Mutating an antibody Fv against a DUF2922 domain-containing protein

The target is a DUF2922 domain-containing protein from Clostridia: MKVLEMIFTNQQGKNVTIRVREPKEGLTKAEVDAVMNLIVTKNIFTSNGGDLVAVKGSRIVDRIVTEF

The starting heavy and light chains, each numbered sequentially: VH: QVQLVQSGAEVKKPGASVKVSCKASGYNFLLYYIHWVRQAPGQGLEWMGTINVLFGTANYAQKFQGRVSMTRDTSTSTVYMELSSLRYEDTAVYYCARDLNLAITDSPDDPYSVLDYWGQGTLVTVSS VL: QSVLTQPASVSGSPGQSITISCTGTSSDIGRYDAVSWYQQHPGKAPKLMIYEDSKRPSGVSSRFSGSKSGNTASLTISGLQAEDEADYYCFSEVEDGIVVFGGGTKLTVL

The predicted pose of the binder on its target:
């Protein structure tokens, strides 16, 4: 399963990772950056350490689970 | 209170398109996925796809690839499902439903889809 | 969806317990802790009854319970009442973020 991780800084200076499951194929950095800026400017997410105030980075994580 | 209100019933001819709306209220619209599910008369529930309303991106069931488009308008908190090239077999009640689990979250868990609130349904009839 | 198999119908008398099965494979039900169950009365939208195999949402009677063993999930309704007469659907992730409903089970209360 693929997960988009978006990393922000909150009002306490701590990193907050926001996850979106199953991002579309071919998602571009520009598209992700636009959404991350929207999240900050619209203040749509509340963290335990206050509002998100800055964008820090993003990544795609592809997790594979093998059961025994 | 979470509420999903859908557009009214539609009658369409084969080959036409239909666009059903689903207006959300009572929660933070941008934080949750919306699913579309249909039910033909006397039949079971059939999952059609899911839209991430923040990104405006959708994943569709393979059966509907190429015929379905899911979009949203963030200014009105509304999602849309458009089904094209309609056939008689597309006669069904179409539901929107909210995913219980957040589309964006600070949790490291990988939650699975759960449909906690449903719209009232929209009957689409395809007849000549 | 041929992936999740439910009996077409089940029946029980008031006060009895009834179990509805949902059988998949080791790559879906046997792999994920992700089964949910939906109740649908005629002419109404479905209602979530159970999620993550066995959790009840707020407002759902404790008469409804969910379990899973191997590749089979089960919805159990104890103290059966006339109002429980409805269609019941299981729902699960089956592969790489793909989800499906079971075929549905009509519960009749005799």
């Amino acid at each position: 399963m693929k997960v988009l991780e978006m990393i922000f800084t909150n009002q306490q200076g701590k990193n907050v990772t926001i996850r979106v499951r199953e991002p579309k194929e071919g998602l571009t950095k520009a598209e992700v950056d636009a959404v991350m800026n929207l999240i900050v400017t619209k203040n749509i997410f509340t963290s335990n350490g206050g509002d998100l105030v800055a964008v820090k980075g993003s990544r795609i994580v592809d997790r594979i689970v093998t059961e025994f | 209170q979470v509420q999903l209100v859908q557009s009214g019933a539609e009658v369409k001819k084969p080959g036409a398109s239909v666009k059903v709306s689903c207006k959300a209220s009572g929660y933070n619209f941008l934080l949750y996925y919306i699913h579309w599910v249909r039910q033909a008369p006397g039949q079971g529930l059939e999952w059609m796809g899911t839209i991430n309303v923040l990104f405006g991106t959708a994943n569709y069931a393979q059966k509907f690839q190429g015929r379905v488009s899911m979009t949203r308008d963030t200014s009105t908190s509304t999602v849309y499902m458009e089904l094209s090239s309609l056939r008689y077999e597309d006669t069904a009640v179409y539901y929107c439903a909210r995913d219980l689990n957040l589309a964006i979250t600070d949790s490291p868990d990988d939650p699975y889809s759960v449909l906690d609130y449903w719209g009232q349904g929209t009957l689409v009839t395809v007849s000549s | 969806q041929s992936v999740l198999t439910q009996p077409a119908s089940v029946s029980g008398s008031p006060g009895q317990s009834i179990t509805i099965s949902c059988t998949g494979t080791s790559s879906d039900i046997g792999r994920y802790d992700a089964v949910s169950w939906y109740q649908q009365h005629p002419g109404k939208a479905p209602k979530l009854m159970i999620y993550e195999d066995s959790k009840r949402p707020s407002g759902v009677s404790s008469r409804f319970s969910g379990s899973k063993s191997g590749n089979t999930a089960s919805l159990t309704i104890s103290g059966l009442q006339a109002e429980d007469e409805a269609d019941y659907y299981c729902f699960s992730e089956v592969e790489d973020g793909i989800v499906v409903f079971g075929g549905g089970t009509k519960l009749t209360v005799l």

Every structure and effect on binding here comes from computation, so each is a presumably reasonable guess rather than a measurement.

Trial 1. Heavy L30K, heavy I104R and light G97D together reduce predicted binding. All three add charge, two at the expense of hydrophobic side chains. Neither design is placed reliably on the target, so contacts cannot explain the difference. The starting design remains the parent sequence, the best so far and the basis of the next trial.

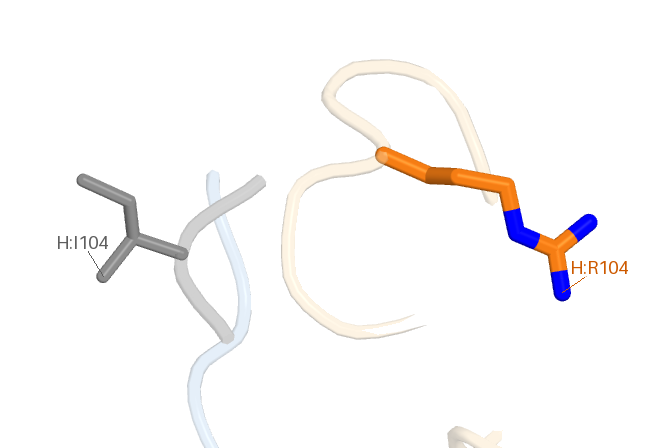
Heavy I104R, with the old side chain gray and the new one orange; target residues, blue in close-ups, are too distant to appear here. Dashes in these pictures mark polar contacts in a single prediction; a bond that most other predictions lack is treated as absent in the text.

Trial 2. With heavy Y33Q, heavy S107P and light R31I, the antibody is less likely to bind, by the model. The mutations remove an aromatic ring, restrict the CDR-H3 backbone and delete a positive charge. There is still no dependable binding geometry to interpret, and the parent sequence stays.

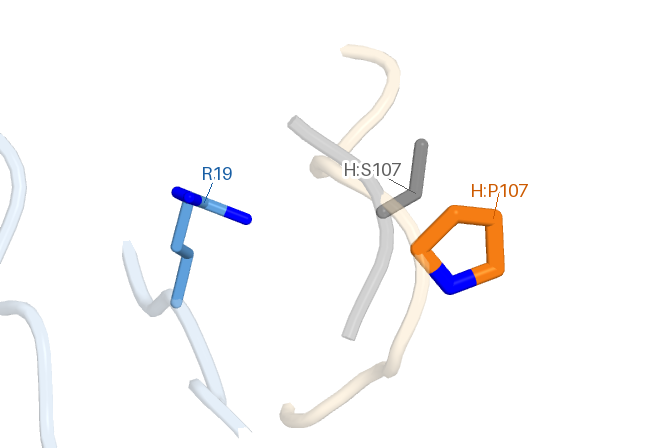
Heavy S107P beside target Arg19.

Trial 3. Heavy S107A with light E93K is predicted to impair binding. One removes a hydroxyl from CDR-H3 and the other reverses a charge in CDR-L3. The antibody's placement remains uncertain, leaving the loss unexplained, and both are dropped.

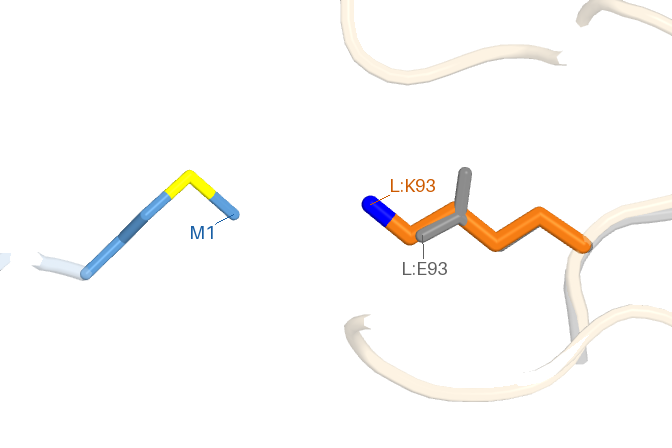
Light E93K near target Met1.

Trial 4. Heavy L30Y, heavy T105D and light G97L make the modelled interaction much stronger, and a well-defined complex appears. In CDR-H1, heavy Tyr30 rests against target Ile44 and Phe45, hydrophobic loop residues that suit an aromatic ring. In CDR-H3, heavy Asp105 lies against target Val16 and hydrogen bonds to the backbone of target strand residue Thr17 through both its backbone and its side chain. Light Leu97 gives CDR-L3 a side chain to lay against target Arg21. Any of these may contribute, and all three enter the parent sequence.

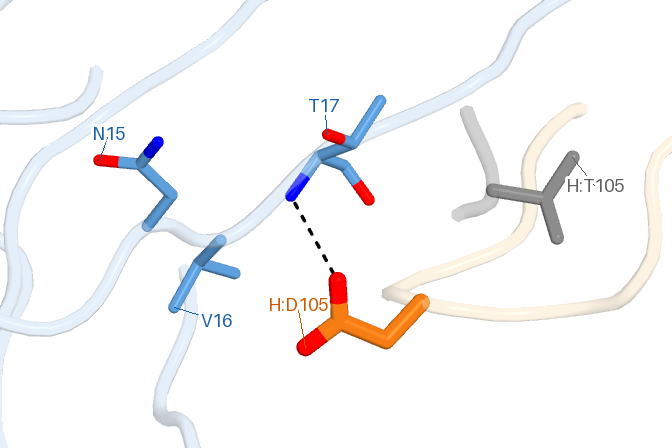
Heavy T105D with target Asn15, Val16 and Thr17.

Trial 5. After heavy L31A, L54V and D105G, predicted binding is sharply reduced. Heavy Ala31 only grazes target Phe45, heavy Val54 keeps target Val35 but loses Ile39 and Phe45, and heavy Gly105 gives up the hydrogen bonds to target Thr17. Heavy Phe55 also loses its contact with target Pro23, and heavy Thr57 its hydrogen bond there. Shrinking three side chains probably leaves too little surface in contact, and none is kept.

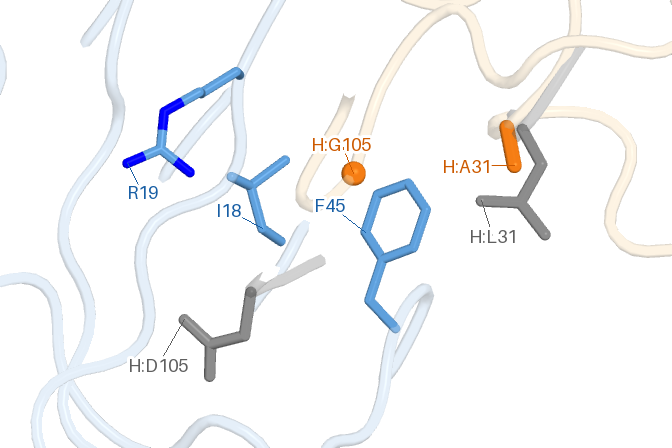
Heavy D105G and L31A with target Ile18, Arg19 and Phe45.

Trial 6. The design carrying heavy D110P and light D96N is predicted to bind more tightly. Where heavy Asp110 meets target Met1, the proline nestles against target strand residues Val3, Arg19, Val20 and Arg21. Its nonpolar ring plausibly fits this surface better and steadies CDR-H3. Light Asn96, like the aspartate before it, makes only glancing contact, though its contribution cannot be separated. Both are carried forward.

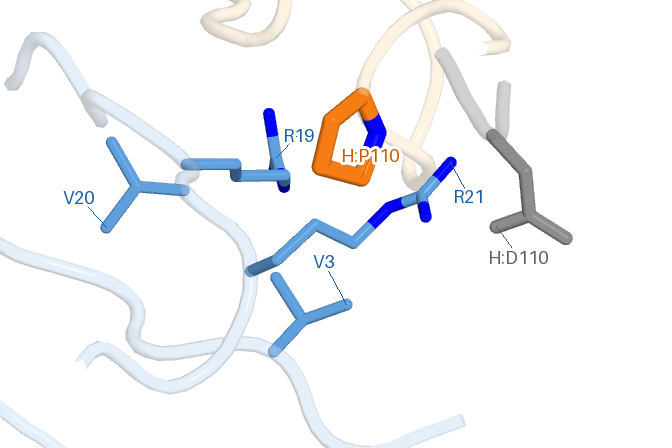
Heavy D110P with target Val3, Arg19, Val20 and Arg21.

Trial 7. Combining heavy Y30I, L54V and I104M makes the modelled interaction much weaker. Heavy Ile30 retains target Ile44 but loses Phe45, and heavy Val54 again reaches only target Val35. The antibody shifts, and heavy Met104 adds target Val20 and Ile39 to its contacts, while heavy Phe55 trades target Met6 and Pro23 for Val20. The gains apparently fail to repay the losses, so the parent sequence stands.

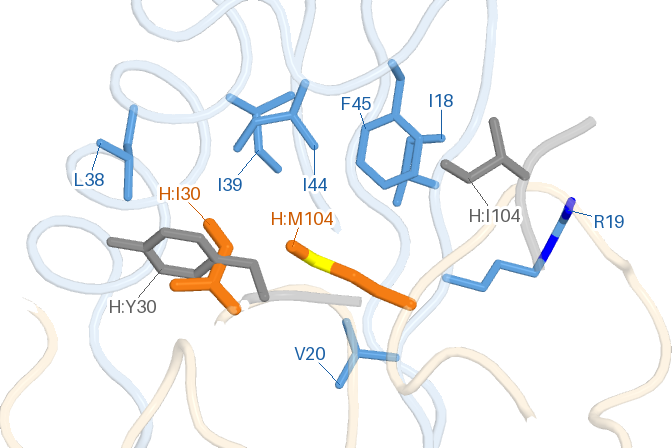
Heavy I104M and Y30I with target Ile18, Arg19, Val20, Leu38, Ile39, Ile44 and Phe45.

Trial 8. Heavy F55V and I104T leave the antibody far less likely to bind, by the model. In the parent sequence, heavy Phe55 sits among target Leu4, Met6, Pro23, Leu27 and Val35, while heavy Ile104 covers target Ile18 and Phe45. The mutant can no longer be placed with confidence. Valine is probably too small to fill the ring's hydrophobic pocket, although the polar threonine may also matter. Both are discarded.

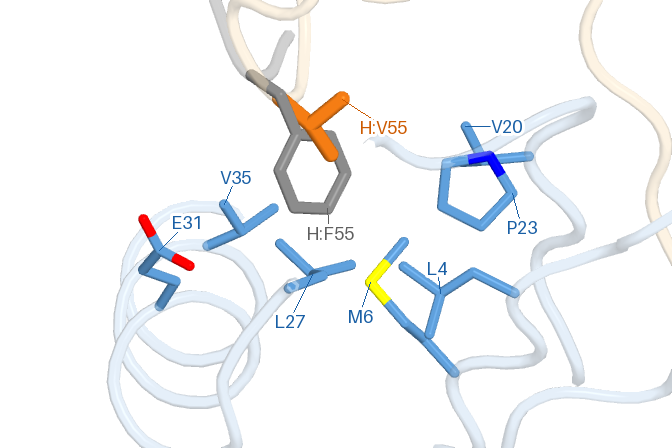
Heavy F55V with target Leu4, Met6, Val20, Pro23, Leu27, Glu31 and Val35.

Trial 9. Pairing heavy P111A with light L97F reduces predicted binding. Heavy Ala111 preserves the backbone hydrogen bond to target Arg21, and light Phe97 reaches target Glu22 as well as Arg21, so the local contacts do not explain the result. The cost may lie in CDR-H2, where heavy Phe55 and Thr57 lose their hold on target Pro23. The parent sequence is retained.

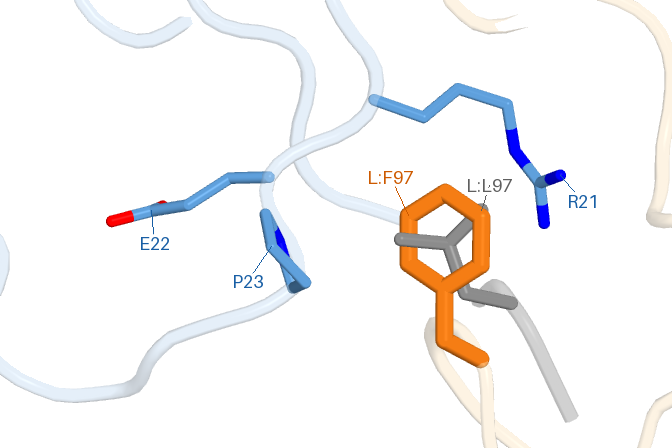
Light L97F with target Arg21, Glu22 and Pro23.

Trial 10. With heavy A103M and Y112N, the Fv is predicted to bind more weakly. Heavy Ala103 pairs its backbone with that of target Arg19, whereas methionine loses this hydrogen bond and merely brushes target Arg19 and Val20. Heavy residue 112 stays marginal to the interface. Heavy Leu54 also loses target Phe45, and heavy Asp105 loses target Val16. The added bulk may disturb the loop's fit along the strand, and neither mutation is kept.

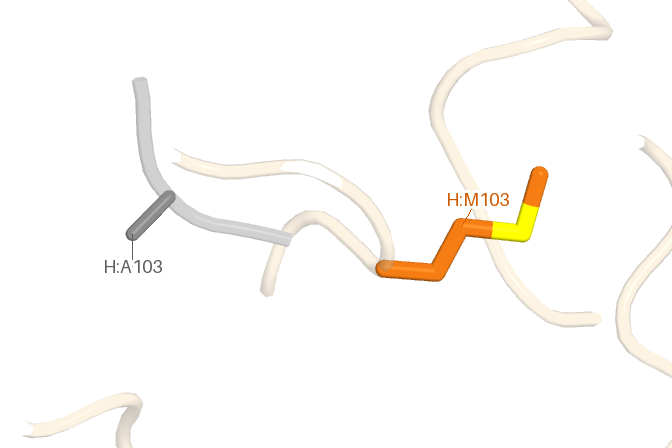
Heavy A103M, with no target residue near enough to draw.

Trial 11. Heavy L54R plus I104Y is predicted to impair binding severely. Heavy Leu54 touches target Val35, Ile39 and Phe45, but arginine finds no lasting partner, as might be expected of a charge facing a hydrophobic patch. The antibody adopts a different orientation, with heavy Tyr104 keeping target Phe45 but exchanging Ile18 for Val16 and Ser47. The parent sequence is unchanged.

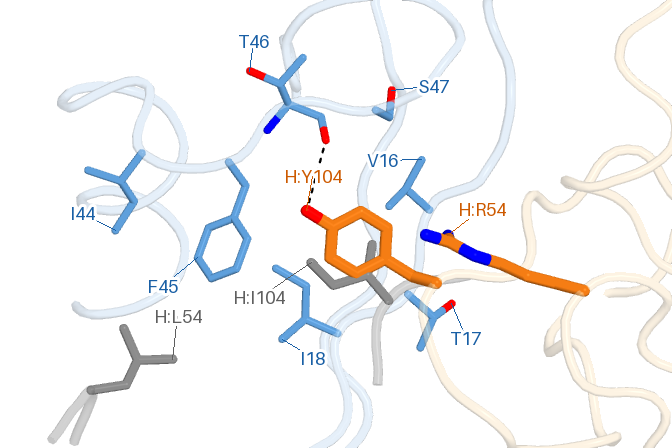
Heavy I104Y and L54R with target Val16, Thr17, Ile18, Ile44, Phe45, Thr46 and Ser47.

Trial 12. When heavy L102N and A103S are introduced, the modelled interaction gets much weaker. Heavy Leu102 lies against target Ile18, Val20 and Phe45, and the similarly sized but polar asparagine holds none of them. CDR-H2 also loses contacts with target Pro23 and Phe45. Because heavy Ser103 preserves the backbone bond to target Arg19, losing the leucine is the likelier cause. Both mutations are dropped.

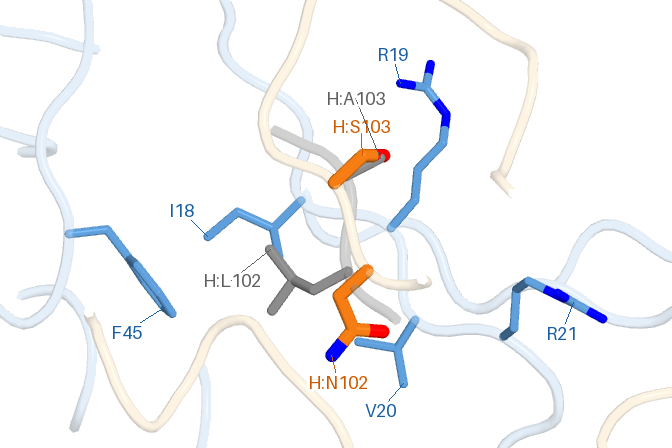
Heavy A103S and L102N with target Ile18, Arg19, Val20, Arg21 and Phe45.

Trial 13. Heavy N52L and D105T improve predicted binding. Heavy Asn52 only skims target Pro23, while leucine settles against both target Val20 and Pro23, plausibly extending the hydrophobic face of CDR-H2. The antibody shifts, and the restored heavy Thr105 pairs its backbone with target Arg19 instead of Thr17. Heavy Ile104 gains target Val20, heavy Leu102 loses target Ile18, and target Phe45 passes from heavy Tyr30 and Leu54 to heavy Asp106. Both mutations join the parent sequence, so the aspartate from trial 4 is dispensable in this setting.

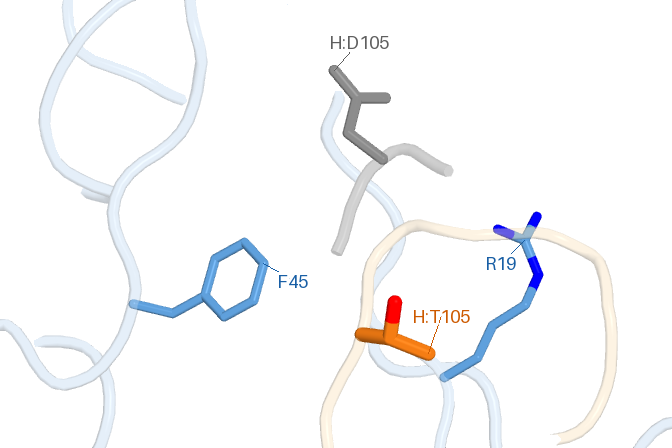
Heavy D105T with target Arg19 and Phe45.

Trial 14. Heavy L52T together with Y112H makes binding less likely, by the model. Heavy Thr52 has just a faint contact with target Val20, and heavy Phe55 and Thr57 come away from target Pro23. Heavy His112 loses the tyrosine's slight touch on target Arg21. A new salt bridge from light Arg31 to target Glu67 seems insufficient to replace the nonpolar contact, and the parent sequence stays.

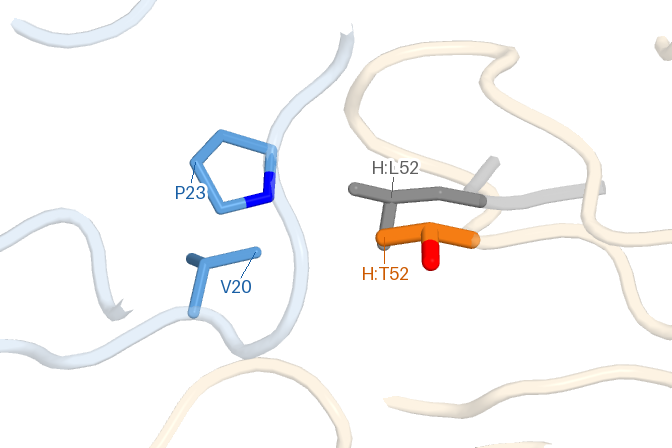
Heavy L52T with target Val20 and Pro23.

Trial 15. The variant with heavy L54V and P111V is predicted to bind far more weakly. Heavy Val111 maintains the backbone bond to target Arg21, but heavy Val54 loses target Ile39, and heavy Leu52 and Phe55 part from target Pro23. Valine appears too short to span Val35 and Ile39 on the target helix, consistent with trials 5 and 7, although other mutations accompany it each time. Neither change is adopted.

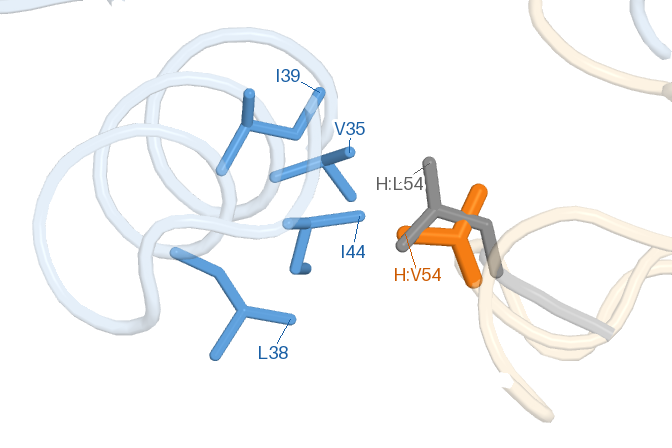
Heavy L54V with target Val35, Leu38, Ile39 and Ile44.

Trial 16. With heavy Y112P, heavy L115I and light P57A, the modelled interaction gets stronger. Heavy Pro112 grazes target Arg21 as the tyrosine does, and the other two positions have no persistent target contact before or after. The gain appears next door, where heavy Ser113 now hydrogen bonds to target Arg21. Proline may shape CDR-H3 to allow this, but its effect is not isolated. All three enter the parent sequence.

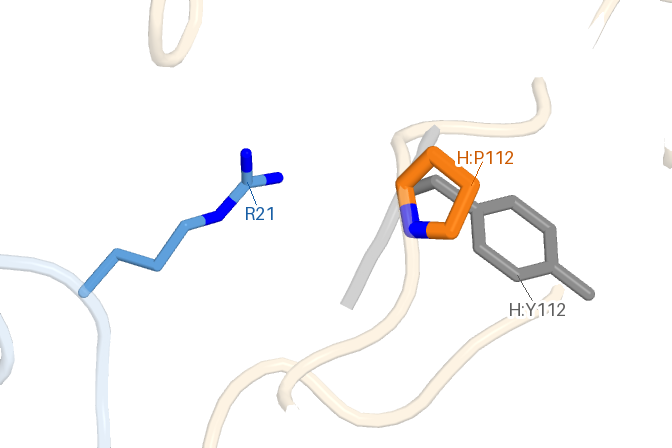
Heavy Y112P beside target Arg21.

Trial 17. Heavy I104G and D109Q are predicted to impair binding. Glycine replaces the close fit of heavy Ile104 against target Val20 with glancing contacts, and heavy Asp106 loses target Phe45. Heavy Gln109 still touches target Arg63 but, being neutral, cannot form the aspartate's salt bridge. Either loss could account for the result, and both mutations are discarded.

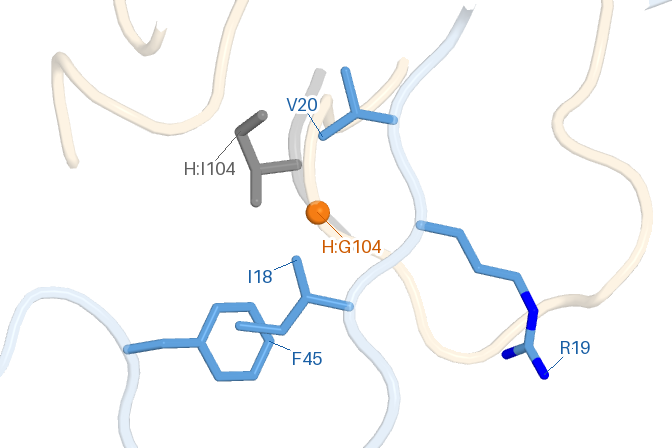
Heavy I104G with target Ile18, Arg19, Val20 and Phe45.

Trial 18. Heavy L54F, heavy D109N and light Y32D greatly reduce predicted binding. Heavy Phe54 reaches target Ile44 as well as Val35 and Ile39, but its bulk may displace its neighbours: heavy Leu52 loses target Pro23, and heavy Phe55 loses target Met6 and Pro23. Heavy Asn109 forfeits the salt bridge to target Arg63, light Asp32 loses the tyrosine's contact with target Met1, and light Arg31 approaches the like charge of target Arg21. The parent sequence stands.

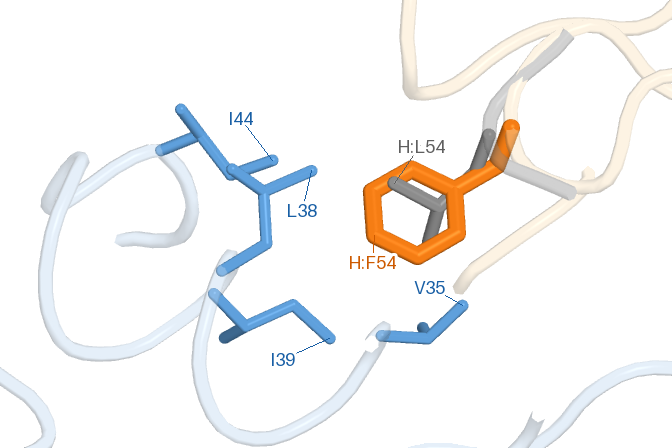
Heavy L54F with target Val35, Leu38, Ile39 and Ile44.

The best design is that of trial 16, which has a confidently modelled interface and is predicted to bind far more tightly than the start. It carries heavy L30Y, N52L, D110P, Y112P and L115I, with light P57A, D96N and G97L.

Its sequence is: VH: QVQLVQSGAEVKKPGASVKVSCKASGYNFYLYYIHWVRQAPGQGLEWMGTILVLFGTANYAQKFQGRVSMTRDTSTSTVYMELSSLRYEDTAVYYCARDLNLAITDSPDPPPSVIDYWGQGTLVTVSS VL: QSVLTQPASVSGSPGQSITISCTGTSSDIGRYDAVSWYQQHPGKAPKLMIYEDSKRASGVSSRFSGSKSGNTASLTISGLQAEDEADYYCFSEVENLIVVFGGGTKLTVL

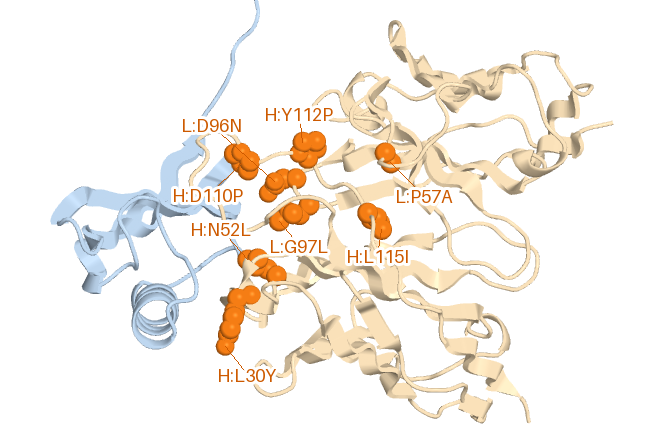
The final complex, with the target pale blue, the binder pale orange and side chains that differ from the start as orange spheres.

Since mutations always come in groups here, single-position preferences are inferences. The predictions chiefly favor a hydrophobic, closely fitted CDR-H2: heavy Leu52 against target Val20 and Pro23, heavy Leu54 across target Val35 and Ile39, and aromatic heavy Phe55 in the adjoining pocket, with heavy Thr57 bonding to the backbone of target Pro23. Large nonpolar surfaces at heavy Tyr30 and Leu31 cover target Ile44 and Phe45.

In heavy CDR-H3, they favor aliphatic residues at 102 and 104, a small one at 103, backbone pairing from 105 to target Arg19, an acid at 109 for target Arg63, and prolines at 110 and 112. Target Arg21 takes a salt bridge from light Glu93, hydrogen bonds from light Asn96 and heavy Ser113, and nonpolar contact from light Leu97, while light Tyr32 covers target Met1.

The predictions argue against shrinking the hydrophobic side chains or making them polar, putting a shorter, bulkier or charged residue at heavy 54, and removing the acids that face target arginines. Above all, they disfavor changes that pull CDR-H2 off target Pro23, even when new contacts appear elsewhere.